# Reshaping a nanobody against a Bacillales PRD domain protein

A serine in a loop, just after a glycine and a proline, stood out in the largely helical site covered by this nanobody. The target was a PRD domain-containing protein from Bacillales.

Target sequence: MDKIELDERLALLQETEVITDKAVTVTVRTFERLARLLAKEDIVQGEMLFTHLSSAITRLERGEEIVGPSPEVLQQVKAAGYSDRTECEIAFIEQQYGNPLPDEEKNYLHLHYATVFQLNEGK

Starting nanobody: QVQLVESGGGLVQAGGSLRLSCVVSGSASNVIALGWYRQAPGKQRELVAAIISGYMKVYVDSVKGRFTISKDNAKKTVYLQMNSLKPEDTADYFCNLEYYDGEHIEVWGQGTQVTVSS

Co-folded model of the target and the binder:
Amino acid sequence: MDKIELDERLALLQETEVITDKAVTVTVRTFERLARLLAKEDIVQGEMLFTHLSSAITRLERGEEIVGPSPEVLQQVKAAGYSDRTECEIAFIEQQYGNPLPDEEKNYLHLHYATVFQLNEGK
Amino acid sequence: QVQLVESGGGLVQAGGSLRLSCVVSGSASNVIALGWYRQAPGKQRELVAAIISGYMKVYVDSVKGRFTISKDNAKKTVYLQMNSLKPEDTADYFCNLEYYDGEHIEVWGQGTQVTVSS
């Protein structure tokens, strides 16, 4: 996923009110940060991460909750060694959003960020 | 509607091998995890291996180096290659899919029995 693809997807979701204006802003800034950190214009399989993030911010703004991922899956993902880096990205997201994220939302971000770091690192 | 159908279970001697298959029917977007759990009699269901977000493979410690998870996207099938089987691997093996479609959705197969004899 590159910046053009992201902007097109977010604009459609925003126009149809599937996501909020703030969800668009936070997601774009998060994409730009991650693209700089990876030194890549195209984040391989970034669509799942950024689609989920935009939905997560929208849920928070609408007072909606979700069921977190399976604890056993999460435990194995965190054991893969990406947790500290992912917490840095979550801290950035929380700063851009202006409020803490619930644990259930953070846990999904751990899954998605671990996959993105593994797939895009060393290329 | 997504459905999961497992196959490939059976009776095998310790040290032997089996390959489990799970066919995914229907469509799921935003796949979080696709993989295998097992449940021995009188035990809780436990994770064995999974593919996270379509790419990252994870295994519980008890199967690392013996089991390999893989997928064939064209056949919509996930596999569990089980080598160097032990009596402790005797269980029902279940395919599991987690995905997000406005809400968290979890789908289970019916299971396939693996029995490892000494």

Nothing was measured in a laboratory, and every structure and outcome here was a computed prediction. Each round applied one or two swaps to the parent, the best design so far. Residues are numbered sequentially along each chain, without an antibody numbering scheme.

## Round 1: Y59E and E98Q

The binder's Tyr59, in CDR2, grazed target Gln76, while Glu98, in CDR3, lay against the loop serine, Ser70, and hydrogen-bonded to its backbone and side chain. The binder bearing Y59E and E98Q was predicted to stick less well than the parent.

Gln98 kept only the backbone bond, and Glu59 remained peripheral. A weakened grip on Ser70 was the likelier cause, although the pairing left this unproven.

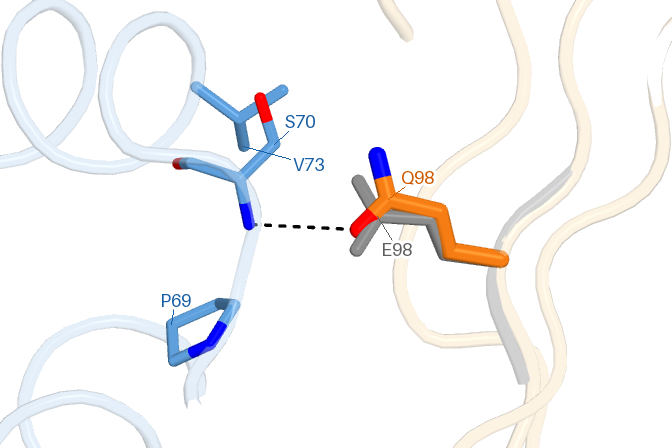
E98Q is shown near target Pro69, Ser70 and Val73, with the old side chain gray, the new one orange and target residues blue. Dashes in these pictures mark polar contacts in a single prediction; only those that persist from model to model count as bonds in the text.

## Round 2: Y55R

Tyr55 of CDR2 hydrogen-bonded to target Gln45 and rested against Gln45, Thr115 and Leu119. The predicted binding outlook for Y55R was neutral, and the parent stayed.

Arginine lost Thr115 but preserved the bond and the other contacts, so a long polar side chain apparently could stand in for the ring.

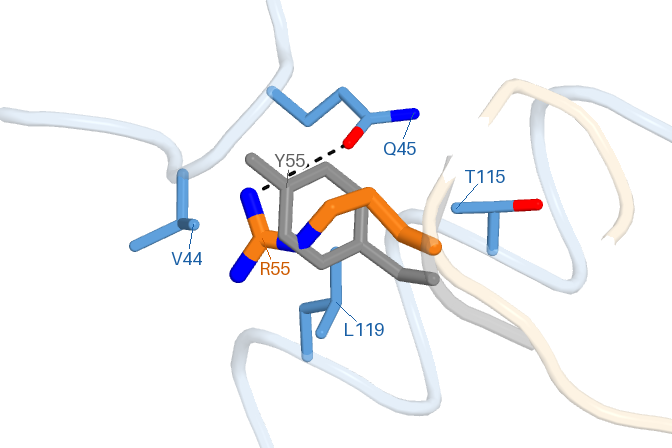
Y55R is shown with target Val44, Gln45, Thr115 and Leu119.

## Round 3: Y59A

This swap removed the ring of binder Tyr59, which only brushed target Gln76. With Y59A, affinity was expected to hold steady, and the swap was not kept.

Alanine made the same marginal contact, suggesting that the ring contributed little.

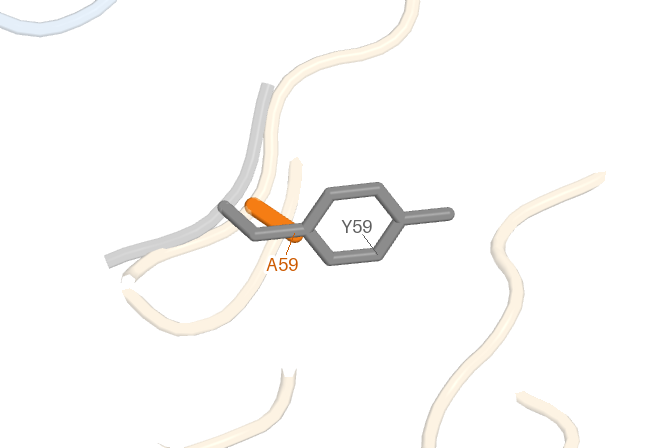
Y59A is shown with no target residue close enough to draw.

## Round 4: Y55L

Leucine replaced binder Tyr55, the hydrogen-bond partner of target Gln45 and a neighbor of Thr115 and Leu119. The binder bearing Y55L was predicted to hold the target more weakly than the parent.

Leucine still touched Gln45 and Leu119, but its hydrocarbon side chain could form no hydrogen bond. Bulk beside a polar amide may have been costly without that compensation.

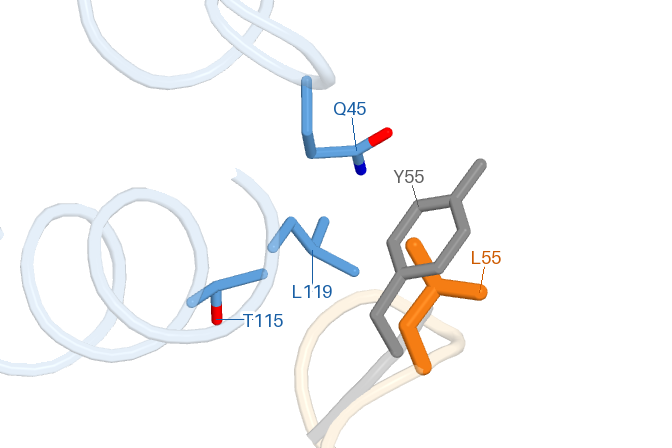
Y55L is shown with target Gln45, Thr115 and Leu119.

## Round 5: V58L

Val58 of CDR2 sat against target Gln76, and leucine added one carbon. The computed binding outlook for V58L was negative.

Leu58 reached target Val77 as well as Gln76, so the contacts alone did not explain the loss. Valine's preference for extended backbone conformations may have mattered.

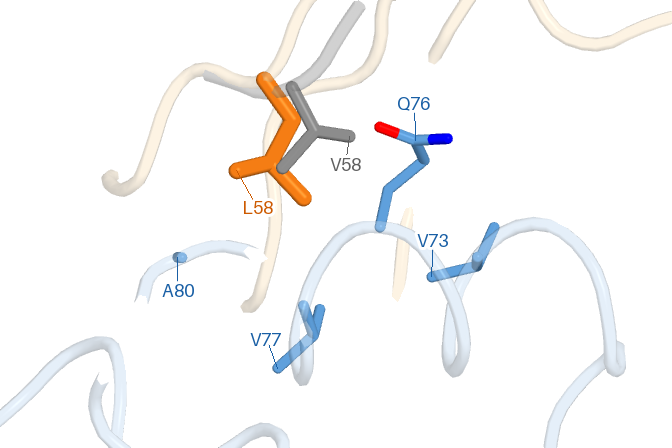
V58L is shown with target Val73, Gln76, Val77 and Ala80.

## Round 6: E98Y

An aromatic ring replaced the carboxylate of binder Glu98, which had held target Ser70 by backbone and side chain. With E98Y, affinity was expected to fall.

Tyr98 bonded instead to the target's Val67 backbone and to Tyr108, against which it also lay. These new partners apparently did not repay the loss of Ser70. As in round 1, a carboxylate seemed better suited to accepting bonds from both a backbone amide and a hydroxyl.

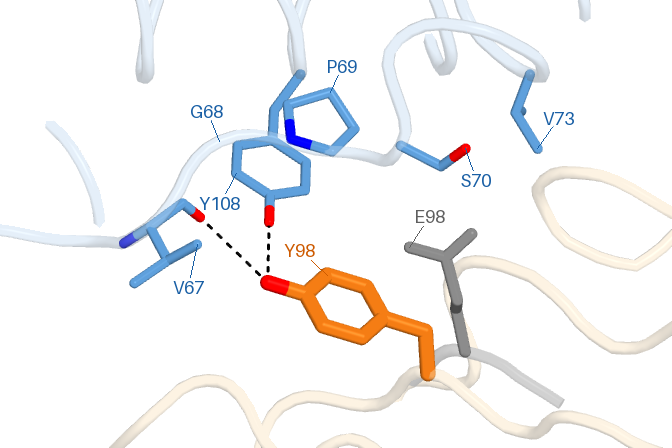
E98Y is shown with the target loop from Val67 to Ser70, plus Val73 and Tyr108.

## Round 7: N30S and Y100D

Asn30 of CDR1 skimmed target Met48, while Tyr100 of CDR3 hydrogen-bonded to target Arg59 and leaned on Arg59 and Ile66. The binder bearing N30S and Y100D was predicted to stick about as well as the parent, which was retained.

Ser30 made no lasting contact. Asp100 gave up Ile66 but formed a salt bridge with Arg59 and a hydrogen bond to target His52. Polar gains may have balanced lost packing.

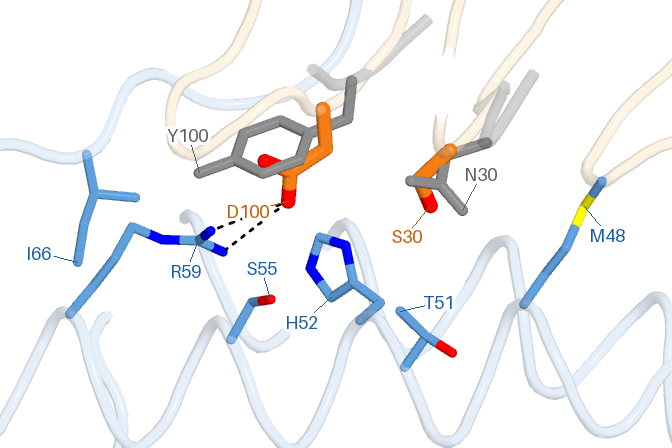
Y100D and N30S are shown with target residues including Met48, His52, Arg59 and Ile66.

## Round 8: I52T and H104E

Ile52 of CDR2 nestled among target Val73, Val77 and Leu111, and His104 of CDR3 touched target Val67. The predicted binding outlook for I52T with H104E was strongly negative.

The binder could no longer be placed reliably, so no new contacts could be read. Threonine brought a hydroxyl to a greasy patch, and glutamate brought charge beside a valine. Either or both could have been responsible.

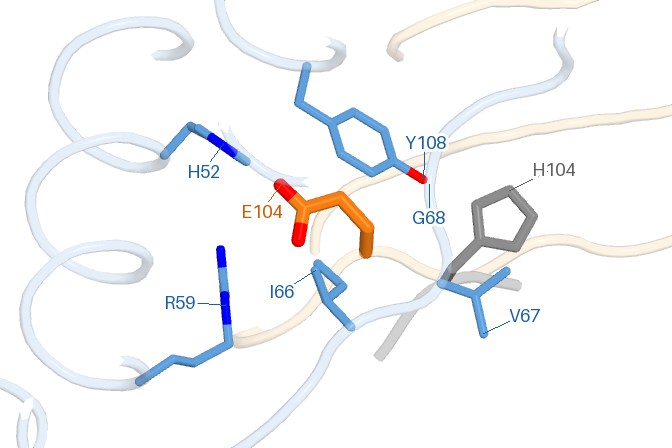
H104E is shown with target residues including Arg59, Ile66, Val67 and Tyr108.

## Round 9: Y59L

Binder Tyr59, in glancing contact with target Gln76, became leucine. With Y59L, affinity was expected to stay level, and the parent was unchanged.

Leucine, like alanine, hardly met Gln76, supporting the view that this position lay outside the working interface.

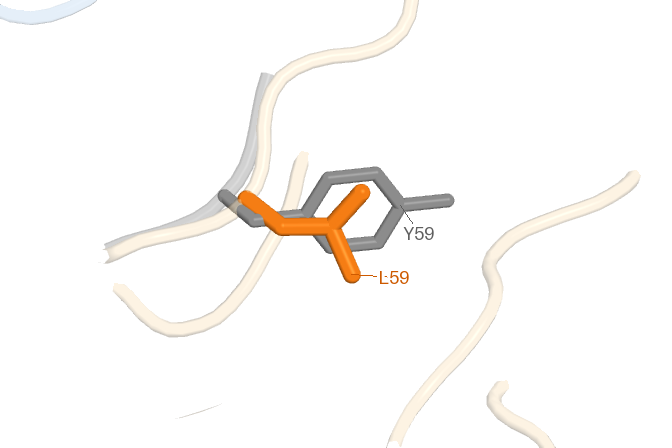
Y59L is shown without target residues, none being near enough.

## Round 10: M56I

Met56 of CDR2 lay against two small target residues, Ala80 and Ala114. The binder bearing M56I was predicted to stick far less well than the parent.

No dependable model of the complex emerged. The two side chains are hydrophobic and similar in volume, so shape was the likely problem: isoleucine branches near the backbone and lacks methionine's flexible reach.

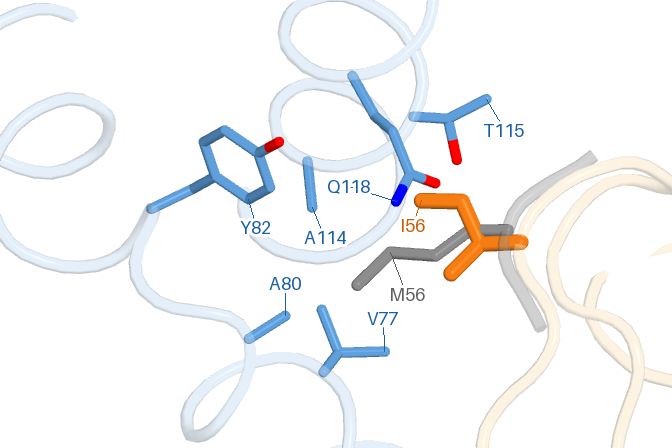
M56I is shown with target Val77, Ala80, Tyr82, Ala114, Thr115 and Gln118.

## Round 11: Y55A

This swap cut binder Tyr55 to a methyl group, removing the phenol that had met target Gln45, Thr115 and Leu119. The computed binding outlook for Y55A was positive, and this design became the parent.

Alanine still touched Gln45 and Leu119 without the hydrogen bond, and binder Ser53 now pressed against target His112. A small residue may have let CDR2 settle more closely, whereas larger ones seemed to need a bond to Gln45 to offset their bulk.

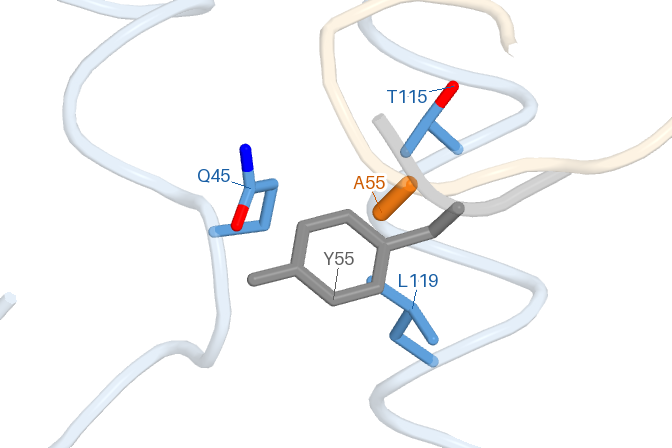
Y55A is shown with target Gln45, Thr115 and Leu119.

## Round 12: S53V

In the new parent, Ser53 of CDR2 hydrogen-bonded to target His112, touched His112 and Thr115, and made a backbone hydrogen bond to Gln45. With S53V, affinity was expected to rise, and the swap was carried forward alongside Y55A.

Valine lost the bond to His112 but kept the backbone bond and both packing partners. Nonpolar contact with the histidine and threonine was probably worth more than a hydroxyl, which must shed water to bind.

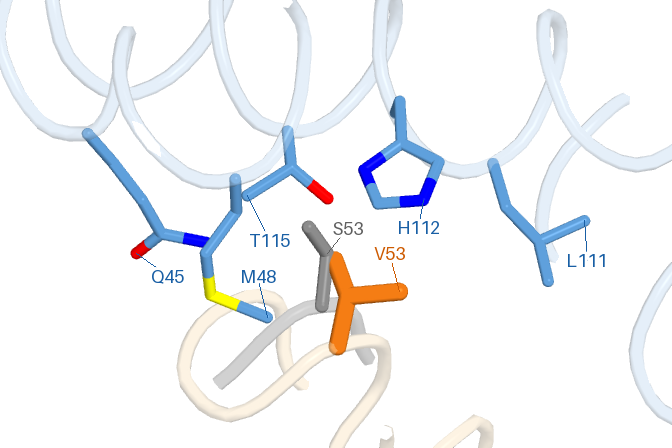
S53V is shown with target Gln45, Met48, Leu111, His112 and Thr115.

## Round 13: M56W

Binder Met56, now resting on target Ala114 and Thr115, became tryptophan. The predicted binding outlook for M56W was negative.

The indole kept both contacts and added target Val77, Ala80 and Gln118, yet broader contact did not mean better fit. Together with M56I, this suggested a space suited to a slender, flexible chain.

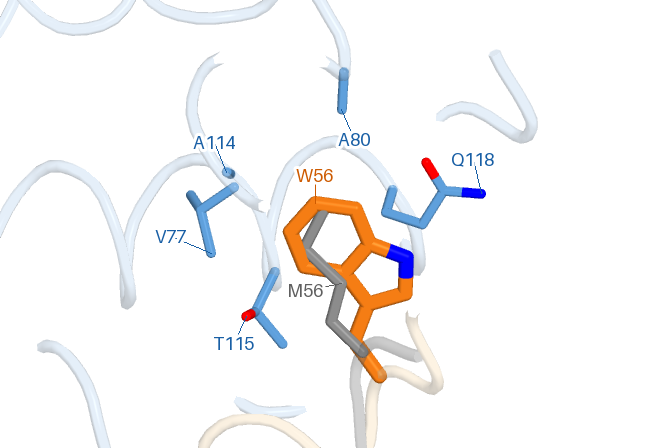
M56W is shown with target Val77, Ala80, Ala114, Thr115 and Gln118.

## Round 14: Y100L and E106M

In this parent's CDR3, Tyr100 leaned on target Ile66, and Glu106 scarcely reached target Ser70. The binder bearing Y100L and E106M was predicted to stick better than the parent, and replaced it.

Leu100 touched both Ile66 and target Tyr108, while Met106 settled against Ser70. Improved nonpolar packing around the target loop was a plausible reason, but neither swap was tested alone.

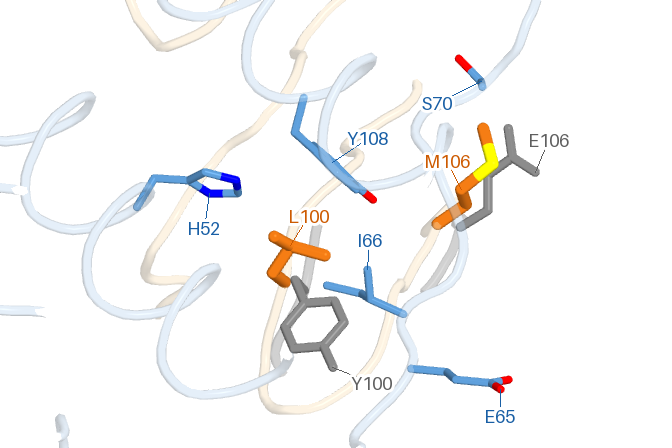
Y100L and E106M are shown with target His52, Glu65, Ile66, Ser70 and Tyr108.

## Round 15: I32Y and A55G

Ile32 of CDR1 rested on target Tyr108, and binder Ala55 on target Leu119. With I32Y and A55G, affinity was expected to fall sharply.

Tyr32 hydrogen-bonded to target His52 and His112 and pressed on Tyr108, Leu111 and His112. Gly55 lost Leu119, and binder Val53 lost its backbone bond to target Gln45. The ring may have displaced CDR2, or glycine may have loosened it; the two effects could not be separated.

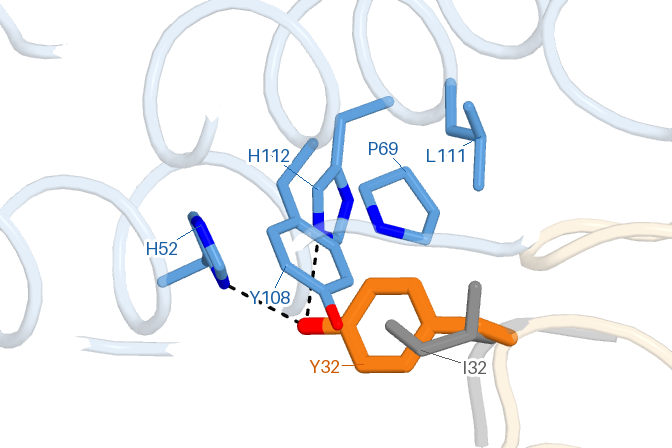
I32Y is shown with target His52, Pro69, Tyr108, Leu111 and His112.

## The design with S53V, Y55A, Y100L and E106M

The best design came from round 14 and was predicted to bind far better than the starting nanobody, with a confidently modelled interface.

Final sequence: QVQLVESGGGLVQAGGSLRLSCVVSGSASNVIALGWYRQAPGKQRELVAAIIVGAMKVYVDSVKGRFTISKDNAKKTVYLQMNSLKPEDTADYFCNLEYLDGEHIMVWGQGTQVTVSS

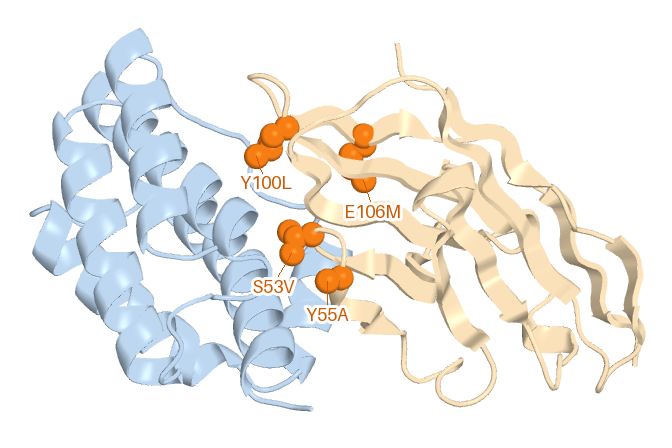
The final complex is shown with the target pale blue, the binder pale orange and the side chains changed from the start as orange spheres.

The predictions favored a mostly nonpolar binding face with a few well-placed hydrogen bonds. In CDR2, that meant isoleucine at 52 against target Val77 and Leu111, valine at 53 against His112 and Thr115 with a backbone bond to Gln45, alanine at 55 beside Leu119, flexible methionine at 56 over Ala114, and compact valine at 58 on Gln76. Binder position 59 tolerated both alanine and leucine.

In CDR3, they favored glutamate at 98 to hold target Ser70 and, as a pair, leucine at 100 against Ile66 and Tyr108 with methionine at 106 beside Ser70.

They disfavored replacing binder Glu98, putting leucine at 55 or 58, and giving position 56 a branched or bulky side chain. The pairs I52T with H104E and I32Y with A55G were especially costly. Added contacts often came with weaker predicted binding, so side chains that fitted the available space appeared preferable to those that simply touched more of the target.